Substitutions in a minibinder against a Dps family protein

The target is a DNA-binding ferritin-like protein (Dps family) from Actinomycetes: MRHIVETLIGNLDDKRRWRDHKTRVKALPTAYRTAAEAVERYLLRVGAFSDGHVMVDMLEDLDALFDQAAADGTPVRSIVGEDPADFAETFLASYSGKNWIDKERDRLSESIDHAEAASTPADPAEPDSTRPDSPDPDSTGEQS

The starting binder has 63 residues and two helices: SPMSIIAKTLLKALLNLQQIADDPEGISKEDSEKYKRAAAKMKGLLEQVLEEEAEQEAKRANQ

This is the structural model for those sequences.
């Protein structure tokens, strides 16, 4: 599990955040650490993450819940309720559209960049005195 | 009025679910209703946490 997660996280900053997360969980009092690890294991197995950044965002928010519960003496059951799997799935759902939307935004951006590159041979339409409507190195390269 | 970090974190999750449910791009009406139901569950949890925190604070003040 640990090695698979580290492979999913390609960004060096997110790799540091992942290690910090593991350290935060280890520092929890035993009852809270046991619960946090169990919830995390469930989330990682059912979450089907394709984006390590979103996964790390979620895990940091989970850490904040358990850190504060431990500091306040709030019982774990007060956070996860009578059905911890339902809590975990509801919590996970709050990150699902973020993962989808971020991917679709990136896909759209890339598609527009490719369309711009394809449309720039000797466009006679305009000199742009300020800047092209998009700074595009491929556009510049095609004008050579 | 200070909200606990627990309450703030749950509120963040609630707002994310509401944003997903209300985003007209990329989700069906059926998926929107799914996220509205998840938001209702998260709101219920937030309310329970706030109530429990108030009860615990009152008990500690009486010690």
């Amino acid at each position: 599990m640990r090695h698979i997660v580290e492979t999913l996280i390609g960004n060096l900053d997110d790799k540091r955040r992942w290690r910090d997360h593991k350290t935060r969980v280890k520092a929890l009092p035993t009852a809270y650490r046991t619960a946090a690890e169990a919830v995390e294991r469930y989330l990682l197995r059912v979450g089907a993450f394709s984006d390590g950044h979103v996964m790390v965002d979620m895990l940091e928010d989970l850490d904040a819940l358990f850190d504060q519960a431990a500091a306040d003496g709030t019982p774990v059951r007060s956070i996860v309720g009578e059905d911890p799997a339902d809590f975990a799935e509801t919590f996970l759902a709050s990150y699902s559209g973020k993962n989808w939307i971020d991917k679709e935004r990136d896909r759209l951006s890339e598609s527009i960049d490719h369309a711009e590159a394809a449309s720039t041979p000797a466009d006679p339409a305009e000199p742009d005195s300020t800047r092209p409507d998009s700074p595009d190195p491929d556009s510049t390269g095609e004008q050579s | 009025s200070p909200m606990s970090i627990i309450a703030k974190t749950l509120l963040k999750a609630l707002l994310n679910l509401q944003q997903i449910a209300d985003d007209p791009e990329g989700i069906s009406k059926e998926d929107s209703e799914k996220y509205k139901r998840a938001a209702a569950k998260m709101k219920g949890l937030l309310e329970q946490v706030l109530e429990e925190e108030a009860e615990q604070e009152a008990k500690r003040a009486n010690q």

The site is a mostly helical surface of the target, running from Asp61, Ala64, Leu65 and Gln68, past loop residues Thr74 and Pro75, to Ser78, Ile79 and the stretch from Asp86 to Gly97. All structures and outcomes here come from a structure prediction model, and none is measured. Each design is compared with the reference, the best sequence so far, on which it is built. Substitutions always belong to the binder.

1. What does A13P do in the first helix? The starting binder has no reliable placement on the target, so Ala13 has no assignable partners. The design underperforms in silico and is dropped. Its placement is also uncertain, but proline lacks a backbone amide hydrogen and may disrupt the helix.

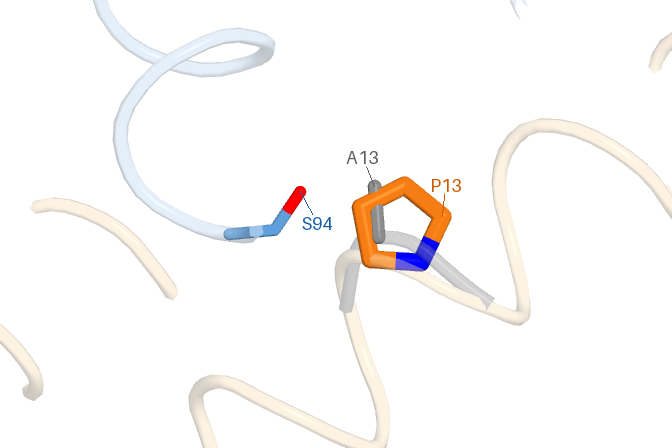
A13P is shown near target Ser94, with the old side chain in gray, the new one in orange and the target in blue. The close-ups each come from a single predicted structure, whose polar contacts are dashed; the text follows the consensus of the predictions, so the two can differ.

2. How do I5M and T9Y fare together? Neither Ile5 nor Thr9, both in the first helix, has dependable contacts in the reference. The calculation disfavors the pair, and it is set aside. The binder still lacks a settled position, so contacts cannot explain the result, and neither substitution can be singled out.

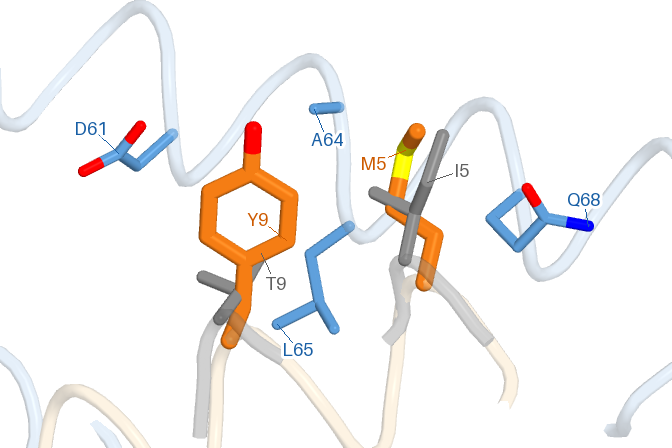
I5M and T9Y are shown with target Asp61, Ala64, Leu65 and Gln68.

3. What happens when L17K puts a charge on the first helix? The partners of Leu17 are unresolved. The substitution is predicted to impair binding, so leucine stays. No trustworthy complex emerges, though one possibility is that this position needs a nonpolar side chain.

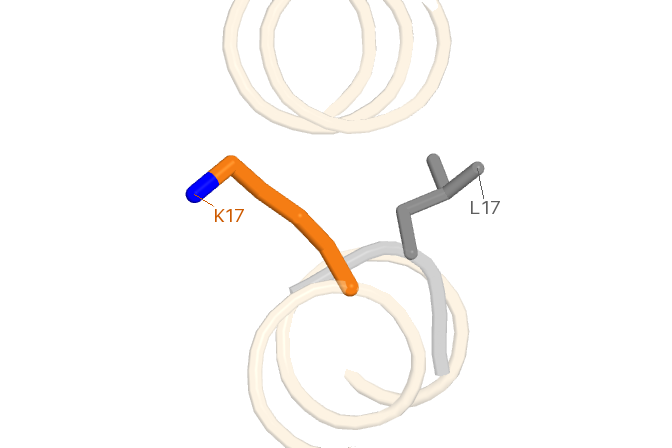
L17K is shown with the old binder laid onto the new pose and no target residue close enough to draw.

4. What about L17V at the same position? Leu17 again starts without defined contacts. Valine also underperforms in silico and is discarded, with the placement still unclear. It is nonpolar, but shorter than leucine and less suited to helices, so the two results suggest that size or shape matters along with hydrophobicity.

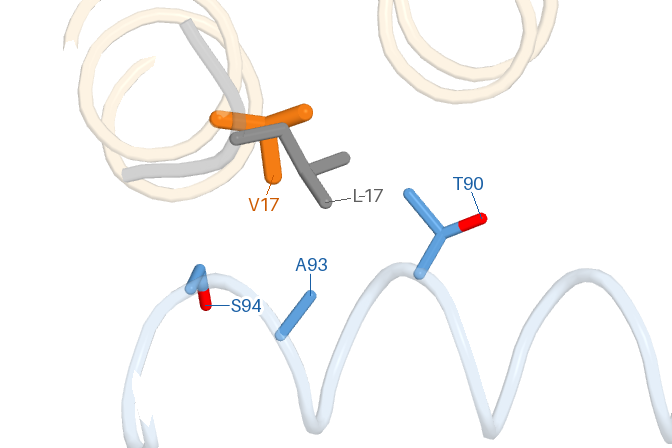
L17V is shown with target Thr90, Ala93 and Ser94.

5. Does moving a side-chain branch, through I20L, matter? Ile20, in the first helix, has no established neighbors on the target. The change is expected to reduce affinity and is not kept. The two residues are isomers, which hints at a shape preference, but there are no reliable contacts to support that.

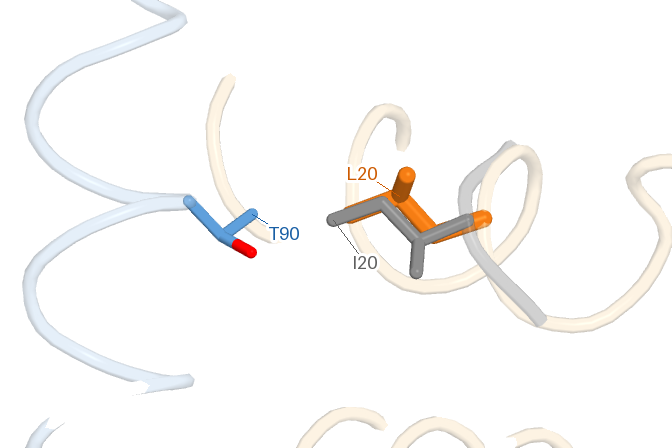
I20L is shown near target Thr90, with the old binder laid onto the new pose.

6. How does Y35H affect the second helix? What Tyr35 touches cannot be read from the reference. Histidine is disfavored by the calculation, and tyrosine remains. The smaller, more polar ring may offer less packing surface, although this complex is too uncertain to show it.

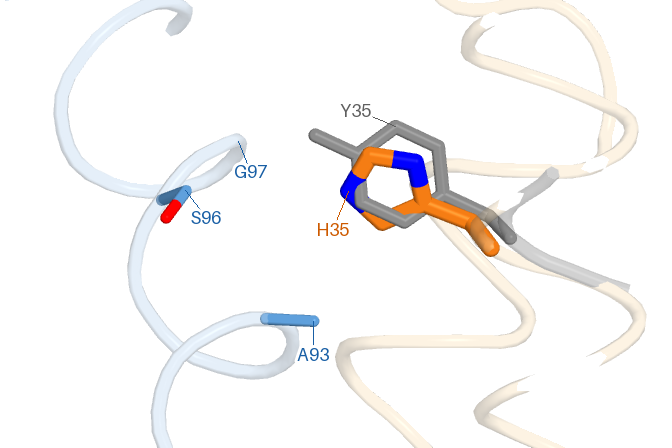
Y35H is shown with target Ala93, Ser96 and Gly97.

7. What comes of combining A38Y and Q56H? Ala38 and Gln56 lie in the second helix, with no assignable contacts. This design outperforms the starting binder in silico and becomes the reference. The binder now has a defined position, with Tyr38 resting against target Thr90 and Ala93, while His56 makes no lasting contact. The large ring plausibly covers surface that alanine cannot reach, though neither substitution is tested alone.

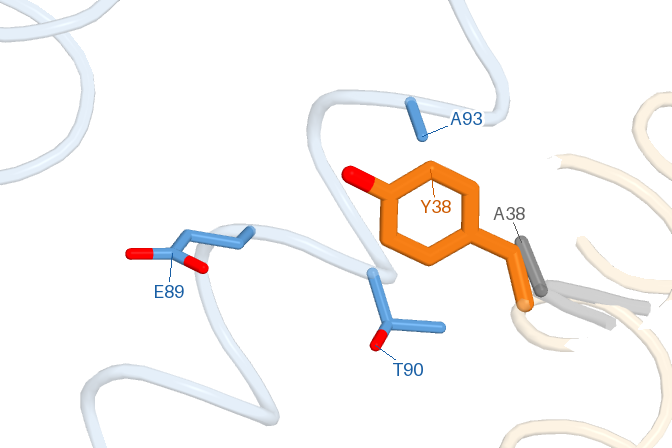
A38Y is shown with target Glu89, Thr90 and Ala93.

8. What does one extra carbon, from V49I, do? Val49, in the second helix, only grazes target Ser78. The substitution is predicted to improve binding and is carried forward. Ile49 packs against Ser78, and binder Ile6 gains contact with target Thr74. The longer side chain probably closes a small gap.

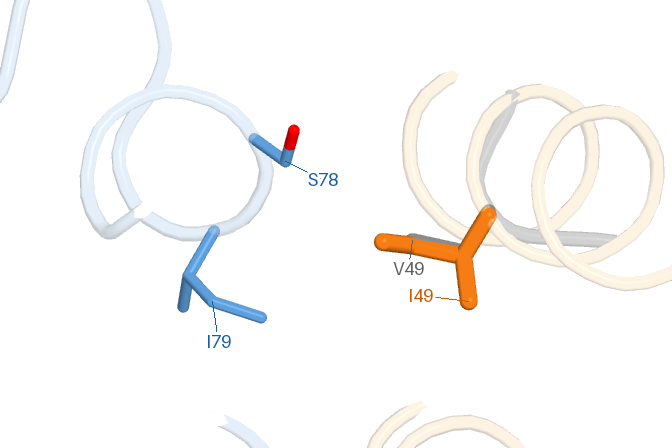
V49I is shown with target Ser78 and Ile79.

9. How does the first helix respond to I5T? Ile5 lies against target Ala64 and Gln68. The design underperforms in silico, leaving the reference unchanged. Thr5 touches the same residues, so lost partners do not explain the result. A smaller, more polar side chain may simply bury less nonpolar surface.

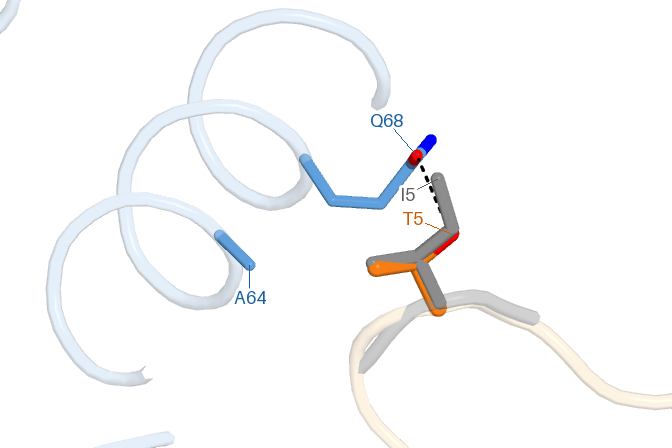
I5T is shown with target Ala64 and Gln68.

10. What is the joint effect of T9I and K41M? Thr9 touches target Asp61 and Leu65, while Lys41, in the second helix, packs against target Asp86 and forms a salt bridge with it. Predicted binding is about the same, and the pair is not adopted. Ile9 adds contact with target Ala64 as binder Ile5 loses it, and Met41 stays against Asp86 without the charge pairing. A gain and a loss may be cancelling.

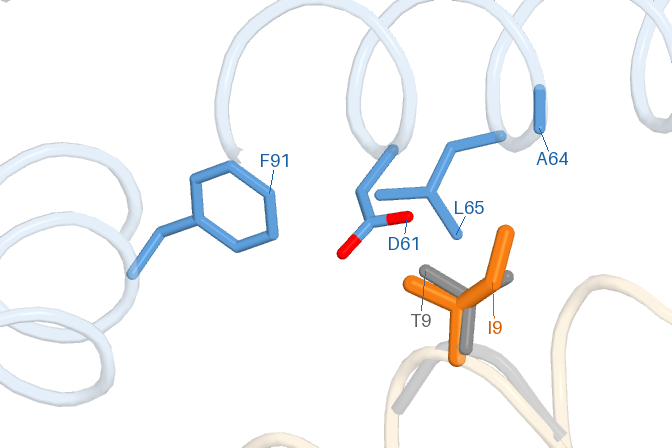
T9I is shown with target Asp61, Ala64, Leu65 and Phe91.

11. What happens when Y35R trades a ring for a charged chain? In the current reference, Tyr35 sits against target Ala93 and Ser96 and hydrogen bonds to Ser96. Arginine is expected to reduce affinity sharply and is rejected. The binder no longer has a dependable position. Taken with the histidine result, this suggests that the spot suits tyrosine's broad ring and the reach of its hydroxyl.

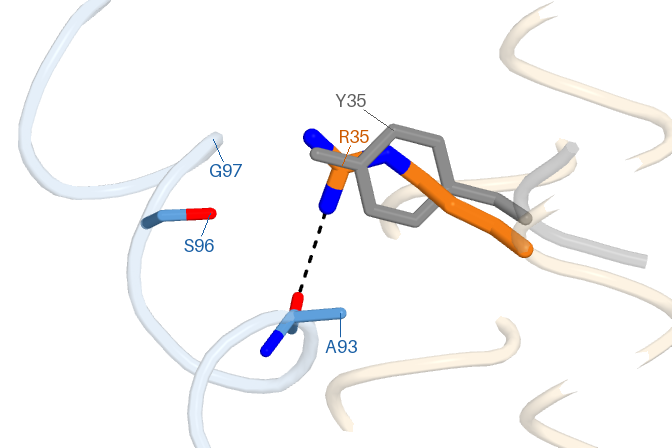
Y35R is shown with target Ala93, Ser96 and Gly97.

12. How does a design with I6V and Y35L compare? Ile6, in the first helix, nestles among target Leu65, Gln68, Ala69, Thr74 and Ile79, while Tyr35 engages target Ala93 and Ser96. The calculation strongly disfavors the pair, and neither is kept. The placement again becomes unreliable. Valine may underfill its niche, and leucine cannot make tyrosine's hydrogen bond, but their shares of the loss cannot be separated.

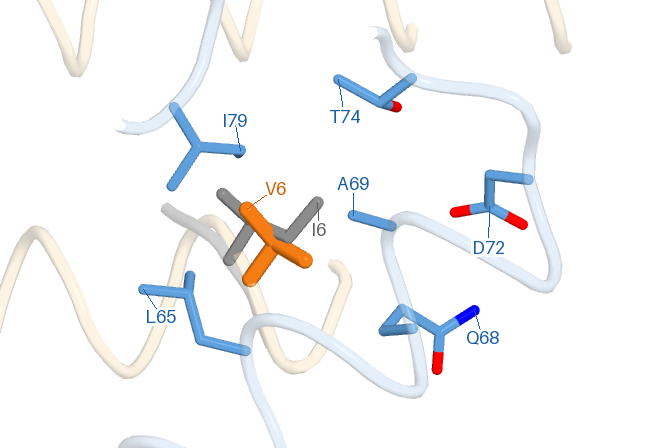
I6V is shown with target Leu65, Gln68, Ala69, Asp72, Thr74 and Ile79.

13. What does T9I do alone? Thr9 contacts target Asp61 and Leu65. This design is favored by the calculation and takes over as the reference. Ile9 keeps both partners and adds target Ala64, probably matching that nonpolar patch better than threonine. Binder Gln48 gains a hydrogen bond to the backbone of target Ser78, while binder Ile5 and Ile6 lose touch with target Ala64 and Thr74, respectively. By comparison, K41M appears to cancel this benefit in design 10, likely by removing the salt bridge.

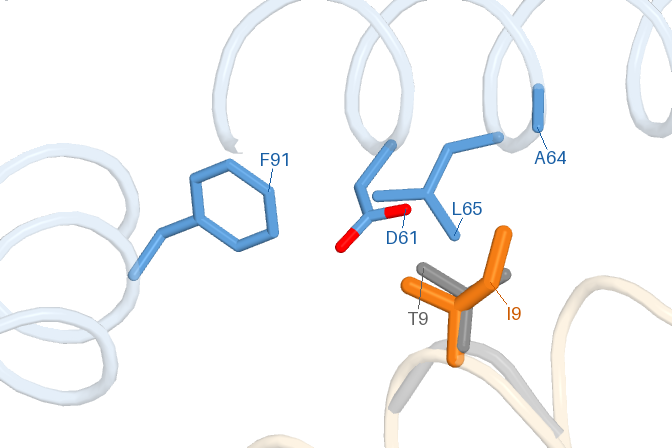
T9I is shown beside target Asp61, Ala64, Leu65 and Phe91.

14. What follows from K43E and L45Y in the second helix? Lys43 has no persistent partner on the target, and Leu45 leans on target Phe87. Together they are predicted to impair binding, so the reference stands. Tyr45 packs against Phe87 and hydrogen bonds to its backbone and to target Asp86. Binder Gln19, Met42 and Ile49 gain contacts with target Trp100, Phe91 and Ile79, respectively, and binder Lys12 is no longer close to the like-charged target Lys98. These seemingly helpful changes leave the outcome unexplained.

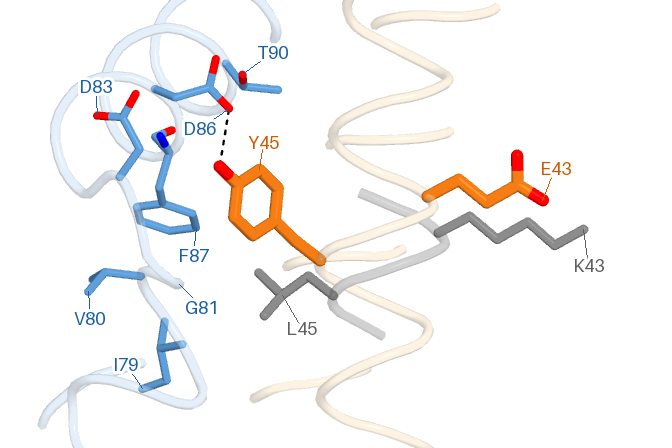
K43E and L45Y are shown with target residues including Val80, Asp83, Asp86 and Phe87.

15. And L45Y by itself? Leu45 again starts against target Phe87. The substitution is expected to enhance affinity and joins the reference. Tyr45 keeps that packing and hydrogen bonds to target Asp86 and the Phe87 backbone, which likely explains the gain. Binder Ile6, Leu10 and Met42 pick up target Thr74, Phe87 and Phe91, respectively, while binder Asn16 and Gln48 lose hydrogen bonds to the target backbone at Ser94 and Ser78. K43E thus appears to be the liability in design 14, perhaps because it adds negative charge near an acidic surface.

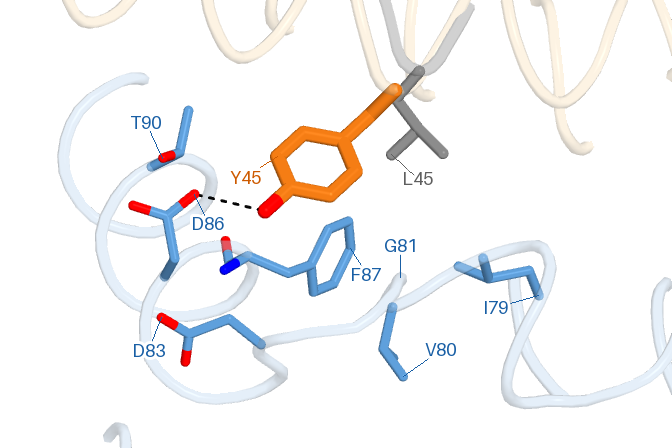
L45Y is shown with target residues including Val80, Asp86, Phe87 and Thr90.

16. What is the effect of L10T in the first helix? Leu10 touches target Leu65 and Phe87. The design underperforms by a wide margin in silico and is dropped. Thr10 only brushes Leu65, and binder Ile6 loses contact with target Ile79. Threonine seems too short and polar for this hydrophobic cluster.

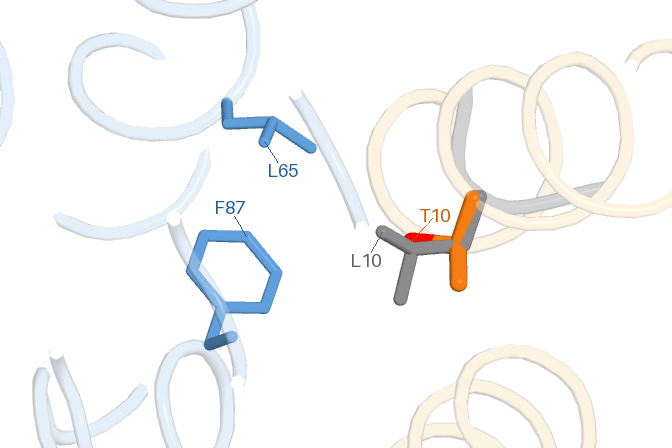
L10T is shown with target Leu65 and Phe87.

17. How do E52Y and H56Q fare toward the end of the second helix? Glu52 hydrogen bonds to target Ser78, and His56 has no stable contact. The calculation favors the pair, and both are carried forward, returning position 56 to its starting residue. Tyr52 lies across target Thr74, Pro75 and Ser78, and binder Gln48 regains its hydrogen bond to the Ser78 backbone. Gln56 finds no steady partner, so ring packing on the loop is the likelier cause, though it is not isolated.

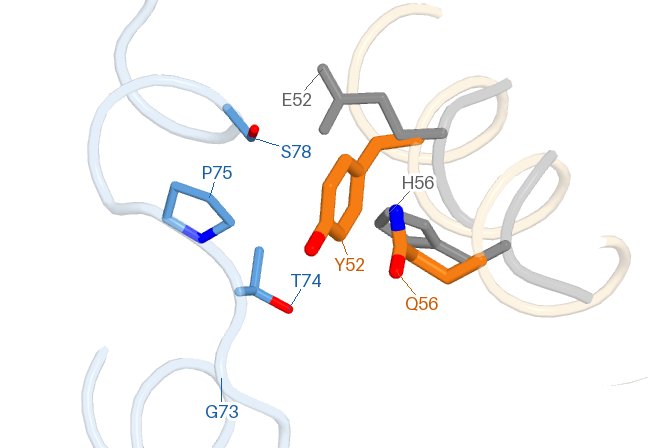
E52Y and H56Q are shown with target Gly73, Thr74, Pro75 and Ser78.

18. What does shortening a polar side chain with N16S do? Asn16, in the first helix, rests against target Ser94. Predicted binding is essentially unchanged, and the reference keeps asparagine. Ser16 reaches the same residue, suggesting that either small polar side chain serves here.

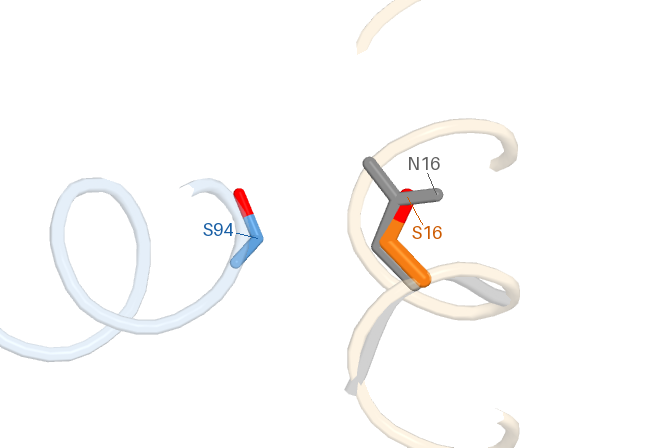
N16S is shown with target Ser94.

19. How does K12R, which keeps the positive charge, compare? Lys12, in the first helix, forms a salt bridge with target Asp61. The design performs about equally in silico and is not adopted. Arg12 holds no steady contact, and binder Gln48 loses its packing against target Ser78. This salt bridge may therefore contribute little.

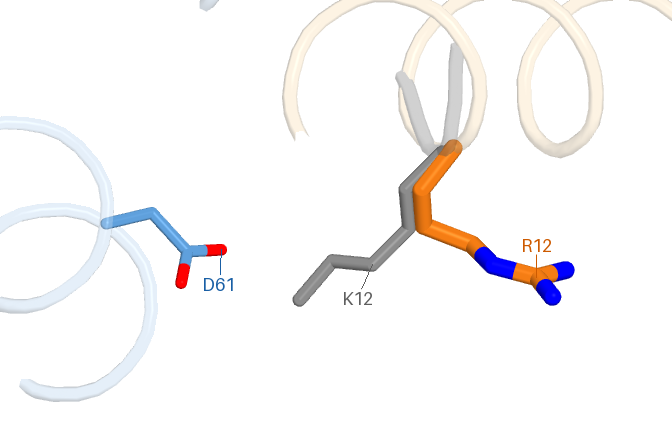
K12R is shown with target Asp61.

The best overall is design 17, which far outperforms the starting binder in silico and has a confidently predicted interface. It carries T9I, A38Y, L45Y, V49I and E52Y: SPMSIIAKILLKALLNLQQIADDPEGISKEDSEKYKRYAAKMKGYLEQILEYEAEQEAKRANQ

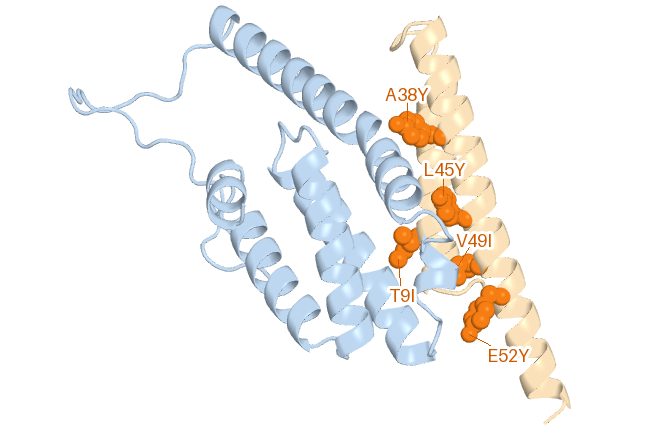
The whole final complex is shown with the target in pale blue, the binder in pale orange and the side chains that differ from the start as orange spheres.

What does this target want from a binder? Along the first helix, the predictions favor sizeable aliphatic side chains. Binder Ile5, Ile6, Ile9 and Leu10 cover the target surface around Leu65, Gln68, Ile79 and Phe87, while binder Leu17 and Ile20 meet the target stretch from Ala93 to Gly97.

Along the second helix, they favor tyrosines: Tyr35 at target Ala93 and Ser96, and Tyr45 at target Asp86 and Phe87, each combining packing with hydrogen bonding. Tyr38 at target Thr90 and Tyr52 on the target loop also appear useful, although each is tested only in a pair. Binder Ile49 suits target Ser78 and Ile79, and binder Lys41 appears worth keeping opposite target Asp86.

The predictions tolerate arginine at binder position 12 and serine at 16. They disfavor proline at 13, threonine at 5, 9 or 10, lysine or valine at 17, leucine at 20, glutamate at 43, and histidine or arginine in place of Tyr35.